Engineer: The target is a bacterial DUF2283 domain-containing protein: MRLEYFPDTDTLYIQLTDVRGADAQEVAEDVVLDFDDKGNVIGIEIEHASRRMNLRDLHVSALPQAV

The starting antibody Fv, numbered sequentially along each of its heavy (HC) and light (LC) chains, is: VH: QVQLQESGPGLVKPSETLSLTCTVSGGKMMTVPILLGWIRQPPGKGLEWIGSIGKGGKTNYNPSLKSRVTISVDTSKNQFSLKMNSMTAADTAVYYCARLPIYRDLYSPDEEDPFIYYWGQGTLVTVSS VL: QSALTQPPSVSGAPGQRVAISCTGSSAYIGDGNLVHWYQQLPRTAPKLLIYGSNTRPSGVPDRFSGSQSGTSASLVITGLQPEDEADYFCQSYERSSGRVVFGTGTKVTVL

Modelled complex:
Amino acid sequence: MRLEYFPDTDTLYIQLTDVRGADAQEVAEDVVLDFDDKGNVIGIEIEHASRRMNLRDLHVSALPQAV
Amino acid sequence: QVQLQESGPGLVKPSETLSLTCTVSGGKMMTVPILLGWIRQPPGKGLEWIGSIGKGGKTNYNPSLKSRVTISVDTSKNQFSLKMNSMTAADTAVYYCARLPIYRDLYSPDEEDPFIYYWGQGTLVTVSS
Amino acid sequence: QSALTQPPSVSGAPGQRVAISCTGSSAYIGDGNLVHWYQQLPRTAPKLLIYGSNTRPSGVPDRFSGSQSGTSASLVITGLQPEDEADYFCQSYERSSGRVVFGTGTKVTVL
């Protein structure tokens, strides 16, 4: 899983897999899901991310491997 | 399901500017791993990539057309556009808008590999003297 | 000279196998560069047929298959049908210039 922040667009992108996306749907205000051609979610896009969360504060626990 | 529809004039005079618009429906127009693009096909000939635009407004143009081409996005209208200056008879073609997913490796994101998943229906643009 | 070269035409009878080659330099087909394929029926827009060298999107029959090795890619049609009569284009991406590049196109004729 890869988290990327794009300052120019204030966008946080969460890439779940390396599969290419075919479609994208906004499922809530500022929250977009990317789907492959079989309907699996492959990425999550959060717009206006700095207004919605503290980008300097990431807490991770119970993952199978340490980051 | 995402659909793309071109709109604009079918006839352009020599030396004038072509202006085409593509309307995107059925989904989000673009996200981080999705480019928007324009492709043309002269009658009876092959496909030529014109250029693409990504989230944040980053453009890549065909070097042979770069001096004449501008691609832009209007997110409020779910539209993107092509402007091409100084049209000549050689620019007569069917123009397609396109939506291009990018393959992005989790470990090597710089190795992008776009392909065209959705094509517009195409619009014939004739440049006549 | 085109960056991606395809034969101008191939033909086969219904039920036969045809193959379309797509060749280029290592800048266009090589390590990490994937080849994609499009079908264009007469007087219609192109349609995605194969992406990522060998993946069929939903709705594409399994008689279409793709492969890639070295600086060459191949599209294979087995069990050729009359509706497969179309133009076929390969496509790759040149990373150094950020350029989408199409092959020269191949007309498939069903006899």

Analyst: Every structure and binding outcome here is computed from a model, not measured.

Engineer: The first step is G to E at position 56 of HC, where glycine grazes target T9. Is predicted binding up, down or flat?

Analyst: Flat, so the starting design remains the incumbent. The glutamate rests against target F6 and T9 and hydrogen-bonds to T9 and the D8 backbone. It also brings negative charge near D8, which may cancel those gains.

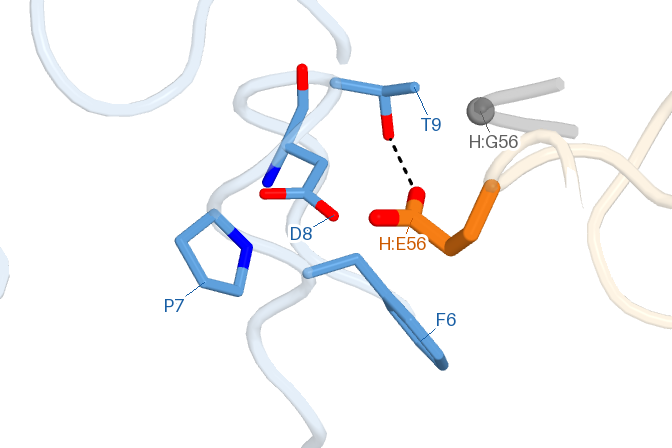
G to E at HC position 56, old side chain gray and new orange, with target F6, P7, D8 and T9 in blue. Each close-up shows one of several predicted models, with close polar atoms joined by dashes; the text follows the consensus of the predictions, so the two can differ.

Engineer: HC I102 only brushes target R20. What would you expect I to L at position 102 to do to binding?

Analyst: Probably nothing, and the incumbent stays. Leucine just reaches target V19, while HC Y103 stops leaning on target D18. Exchanging similar side chains with so little contact seems to matter little.

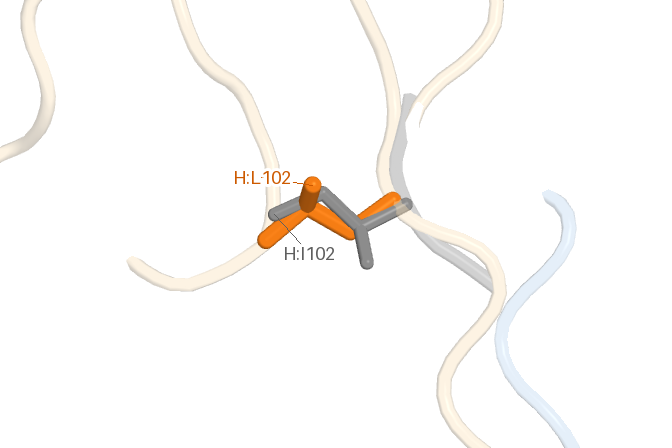
I to L at HC position 102, with no target residue close enough to draw.

Engineer: Next, HC takes P to N at position 33, F to W at 115 and Y to W at 117. P33 lies against target Y13 and D34, F115 skims target R20, and Y117 covers target A22 and D37. How would these change the interaction?

Analyst: They are predicted to strengthen it, and all three enter the incumbent. HC N33 hydrogen-bonds to target Y13 and D34, HC W115 settles against target R20, and HC W117 keeps the tyrosine's partners. An amide plausibly suits that polar pair, and a broad indole suits arginine, but no substitution can be credited alone.

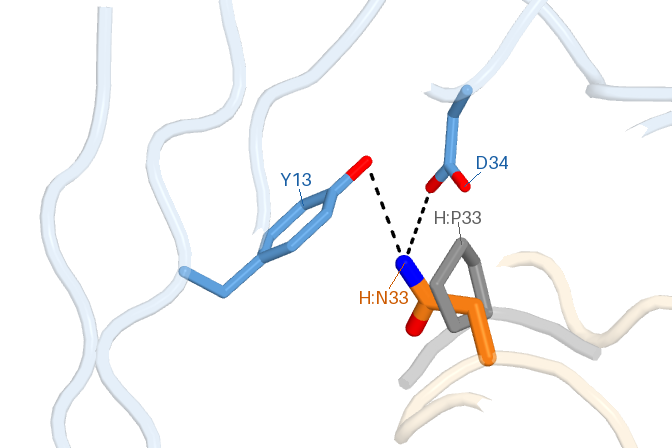
P to N at HC position 33, with target Y13 and D34.

Engineer: HC T31 contacts target E45, while HC Y103 lies against target D18 and R20, hydrogen-bonding to D18. Is T to I at position 31, with Y to L at 103, deleterious?

Analyst: Yes, it is predicted to be deleterious, so neither is kept. HC I31 adds contact with target A24, but HC L103 retains only target R20, and HC N33 loses its bond to target D34. The added nonpolar contact probably cannot repay the lost hydrogen bonds.

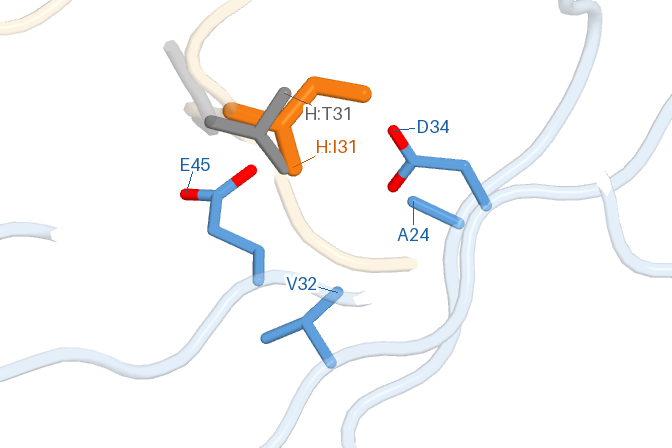
T to I at HC position 31, with target A24, V32, D34 and E45.

Engineer: Now take R to A at HC position 99, L to T at HC 106 and Y to P at LC 51. R99 grazes target A22 through A24, and Y51 rests on target R20. L106 contacts target R2, Q15 and D18, with a backbone bond to R2. Up, down or flat?

Analyst: Sharply down in the prediction, and the incumbent stands. HC A99 and LC P51 make no lasting target contact, and HC T106 offers only a hydrogen bond to target D18. Shrinking these side chains probably uncovers too much surface, and proline may also strain the LC framework.

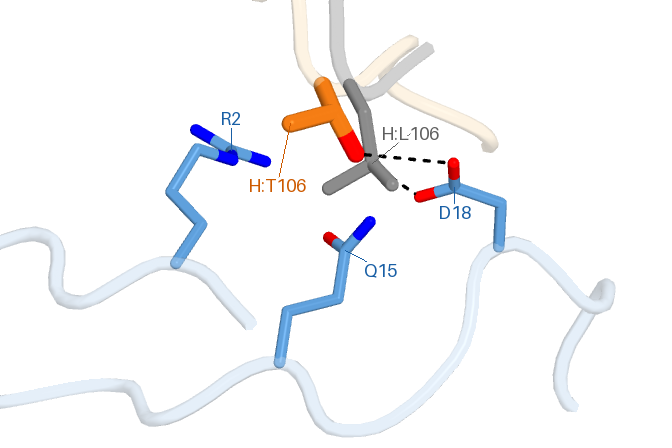
L to T at HC position 106, with target R2, Q15 and D18.

Engineer: What would you expect from L to I at HC position 106 alone, replacing that same leucine against target R2, Q15 and D18?

Analyst: Probably no change in binding, so leucine stays. Isoleucine no longer nestles against target R2 but keeps the backbone bond to it and still meets Q15 and D18. A similar hydrophobic bulk appears sufficient.

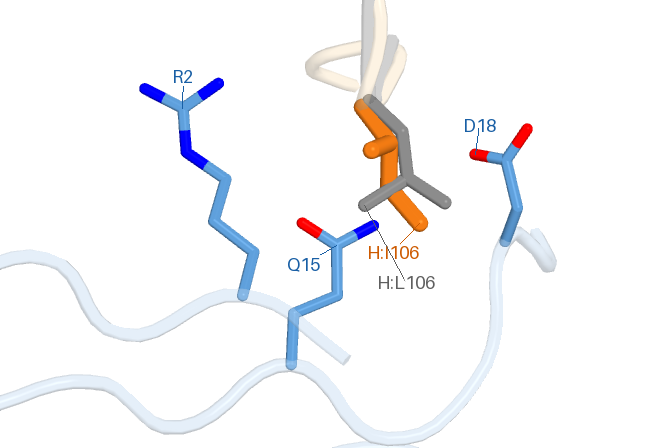
L to I at HC position 106, with target R2, Q15 and D18.

Engineer: HC K28 pairs backbones with target A24, contacts target A24 and V32, and forms salt bridges with target E26 and E47. LC L34 and R56 skim target R20 and D37, respectively. How would K to N at HC position 28, L to F at LC 34 and R to N at LC 56 change the interaction?

Analyst: They would weaken it in the model, and are dropped. HC N28 keeps the backbone pairing and reaches target Q25 and the E26 backbone, but the salt bridges vanish. Neither new LC residue holds a target contact. Losing positive charge beside the glutamates is a likely cause, though it is not isolated.

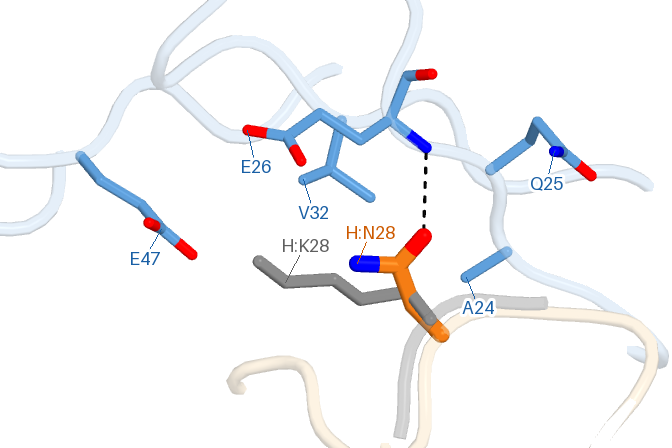
K to N at HC position 28, with target A24, Q25, E26, V32 and E47.

Engineer: HC M30 has no persistent target contact. Is M to I at position 30 deleterious?

Analyst: No, it is predicted to be advantageous, and it joins the incumbent. Isoleucine makes no lasting contact either, so the contacts do not explain the gain.

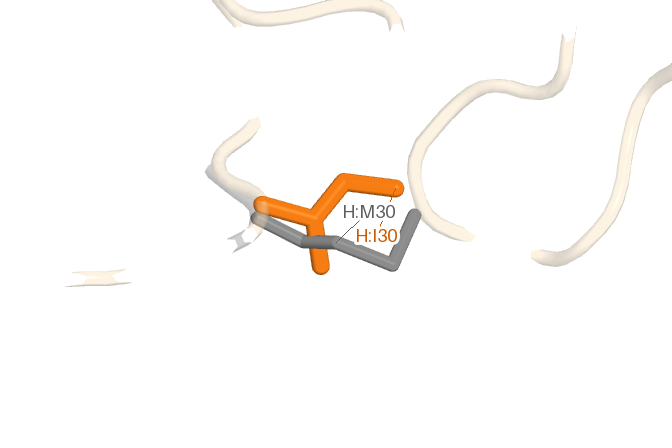
M to I at HC position 30, with no target residue near enough to show.

Engineer: HC P101 sits against target G21, and HC D105 lies near the likewise negative target D18. With P to N at position 101 and D to P at 105, is binding up, down or flat?

Analyst: Up, by the prediction, and both are carried forward. HC N101 hydrogen-bonds to the backbone of target G21 and A22, and the HC P105 backbone bonds to target R2. HC R99 also gains a salt bridge with target D23. New bonds and relief of charge repulsion could each contribute.

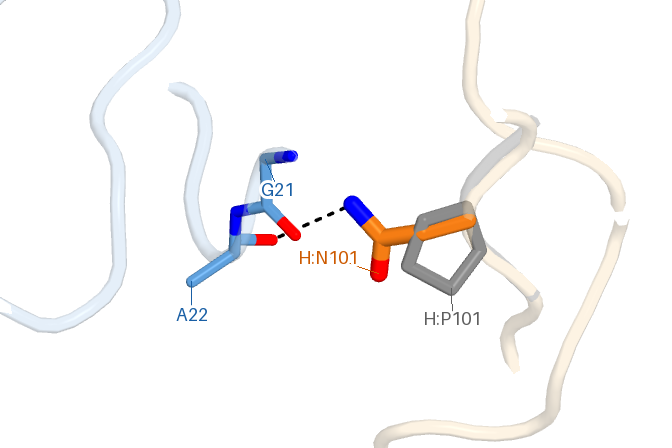
P to N at HC position 101, with target G21 and A22.

Engineer: HC N33 hydrogen-bonds to target Y13 and D34, and HC G56 hardly reaches target T9. What would you expect from N to D at position 33 with G to W at 56?

Analyst: Predicted binding weakens greatly, so the incumbent holds. HC D33 keeps the bond to target Y13 but now sets an acid beside target D34, while HC W56 leans on target F6. Trading a hydrogen bond for repulsion probably hurts, although the tryptophan's bulk may share the blame.

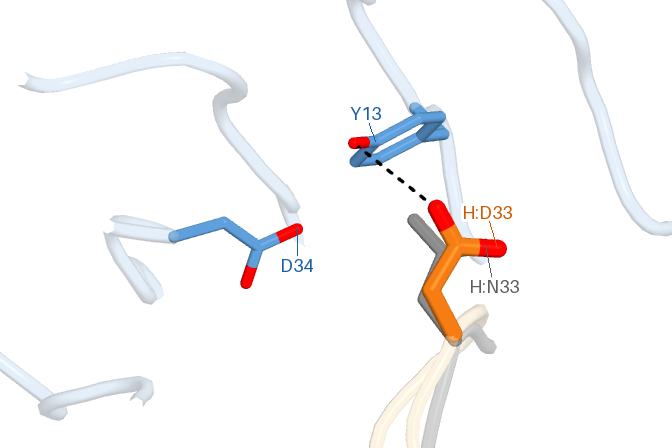
N to D at HC position 33, with target Y13 and D34.

Engineer: Suppose N to D at HC position 33 comes instead with I to K at HC 34 and Y to N at HC 118. I34 brushes target A24, and Y118 both contacts and hydrogen-bonds to target D23. How would the interaction change?

Analyst: It is predicted to weaken, and none is kept. HC K34 bonds to the target A22 backbone, but HC N118 scarcely reaches target D23. HC D33 loses the asparagine's hydrogen bonds and again faces target D34. The repetition supports repulsion as a cause without proving it.

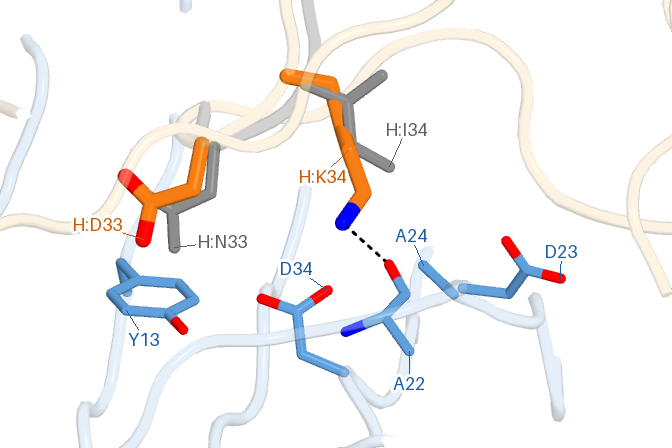
N to D at HC position 33 and I to K at 34, with target Y13, A22, D23, A24 and D34.

Engineer: HC I34 still grazes target A24, and HC W115 lies against target R20. Is I to Y at position 34, with W to Y at 115, deleterious?

Analyst: Yes, deleterious in the model, leaving the incumbent unchanged. HC Y34 and Y115 bond to the target backbone at A24 and G21, respectively. However, HC K28 and N101 lose their bonds to those same residues, and the tryptophan's contact with target R20 goes. The tyrosines seem to displace existing interactions.

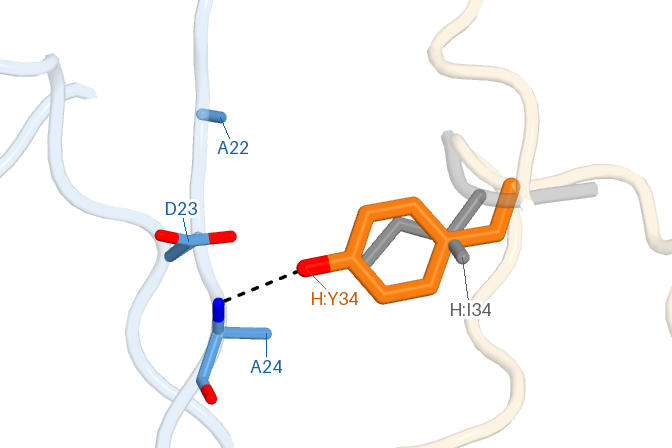
I to Y at HC position 34, with target A22, D23 and A24.

Engineer: HC L106 now contacts target M1, R2, Q15 and D18, with backbone bonds to R2 and D18. In this setting, does L to I at position 106 send binding up, down or flat?

Analyst: The prediction is flat, so leucine remains. Isoleucine trades target M1 for T17, and the backbone bonds from HC 105 and 106 to target R2 disappear. Retained packing against target R2, Q15 and D18 may be enough.

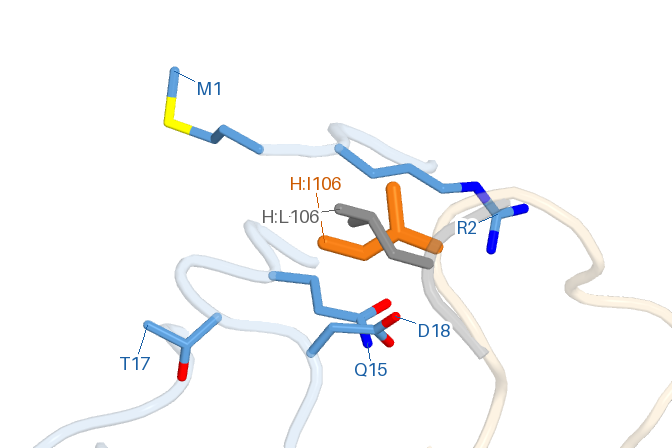
L to I at HC position 106, with target M1, R2, Q15, T17 and D18.

Engineer: HC D113 forms a salt bridge with target R20, and HC W117 covers target A22 and D37. What would you expect from D to W at position 113 with W to Y at 117?

Analyst: Probably nothing, and the incumbent stays. HC W113 has no stable target contact and HC Y117 keeps only target A22, while LC S58 gains a bond to the target D37 backbone. The salt bridge looks dispensable, unless the changes offset each other.

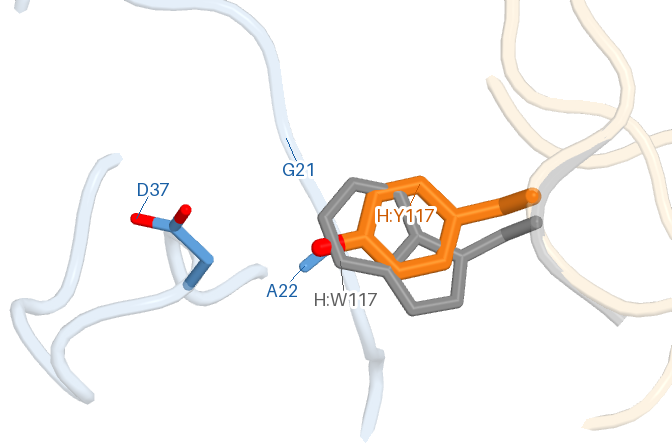
W to Y at HC position 117, with target G21, A22 and D37.

Engineer: Consider G to H at position 26, V to K at 32 and P to T at 105, all in HC. The G26 and P105 backbones bond to target Q25 and R2, respectively. HC V32 nestles among target F6, T11, Y13 and E45. How would the interaction change?

Analyst: It is predicted to weaken greatly, and the set is discarded. HC H26 keeps its backbone bond. HC K32 retains one to target E45, but its side chain rests only on target F6. HC T105 loses the bond to target R2. A long, charged lysine probably fits the valine's partly aromatic niche poorly, though the other substitutions may contribute.

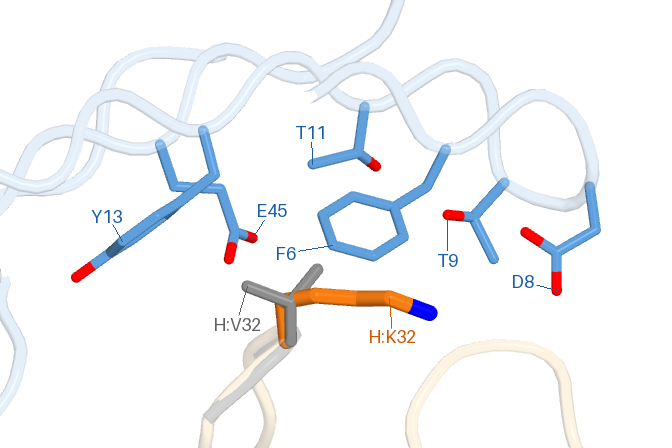
V to K at HC position 32, with target F6, D8, T9, T11, Y13 and E45.

Engineer: Which design comes out best overall?

Analyst: The incumbent carrying HC I30, N33, N101, P105, W115 and W117. It is predicted to bind far better than the start, with a confidently modelled interface: VH: QVQLQESGPGLVKPSETLSLTCTVSGGKMITVNILLGWIRQPPGKGLEWIGSIGKGGKTNYNPSLKSRVTISVDTSKNQFSLKMNSMTAADTAVYYCARLNIYRPLYSPDEEDPWIWYWGQGTLVTVSS VL: QSALTQPPSVSGAPGQRVAISCTGSSAYIGDGNLVHWYQQLPRTAPKLLIYGSNTRPSGVPDRFSGSQSGTSASLVITGLQPEDEADYFCQSYERSSGRVVFGTGTKVTVL

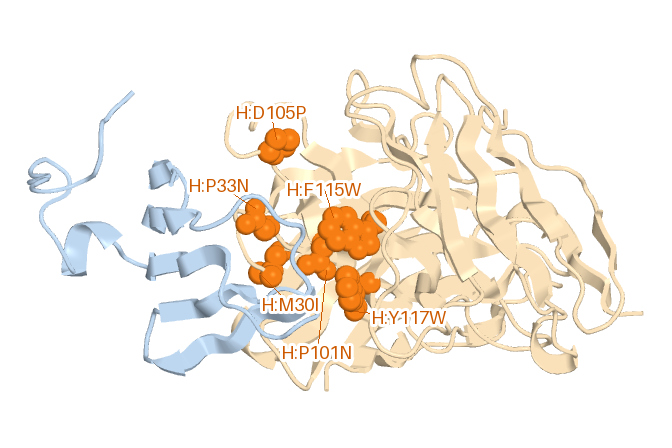
The final complex, target pale blue and binder pale orange, with side chains that differ from the start as orange spheres.

Engineer: What does this target want from a binder?

Analyst: The predictions favor an interface carried mainly by the first and third HC binding loops, with positive charge facing the target's acids. HC K28 meets target E26 and E47, HC K55 meets target E45 and E47, and HC R99 meets target D23.

They also favor a compact hydrophobic residue at HC 32, neutral amides at HC 33 and 101, proline at HC 105, and leucine or isoleucine at HC 106. Aromatics at HC 103, 115, 117 and 118 cover the target from D18 to D23, supported by LC Y51. Isoleucine at HC 30 helps for reasons the contacts do not show.

The predictions discourage an acid facing target D34, lysine at HC 32, shrinking the contact residues, and adding groups that compete for backbone bonds already made. Most of these preferences come from combined substitutions, so those at HC 30 and 106 are the most directly supported.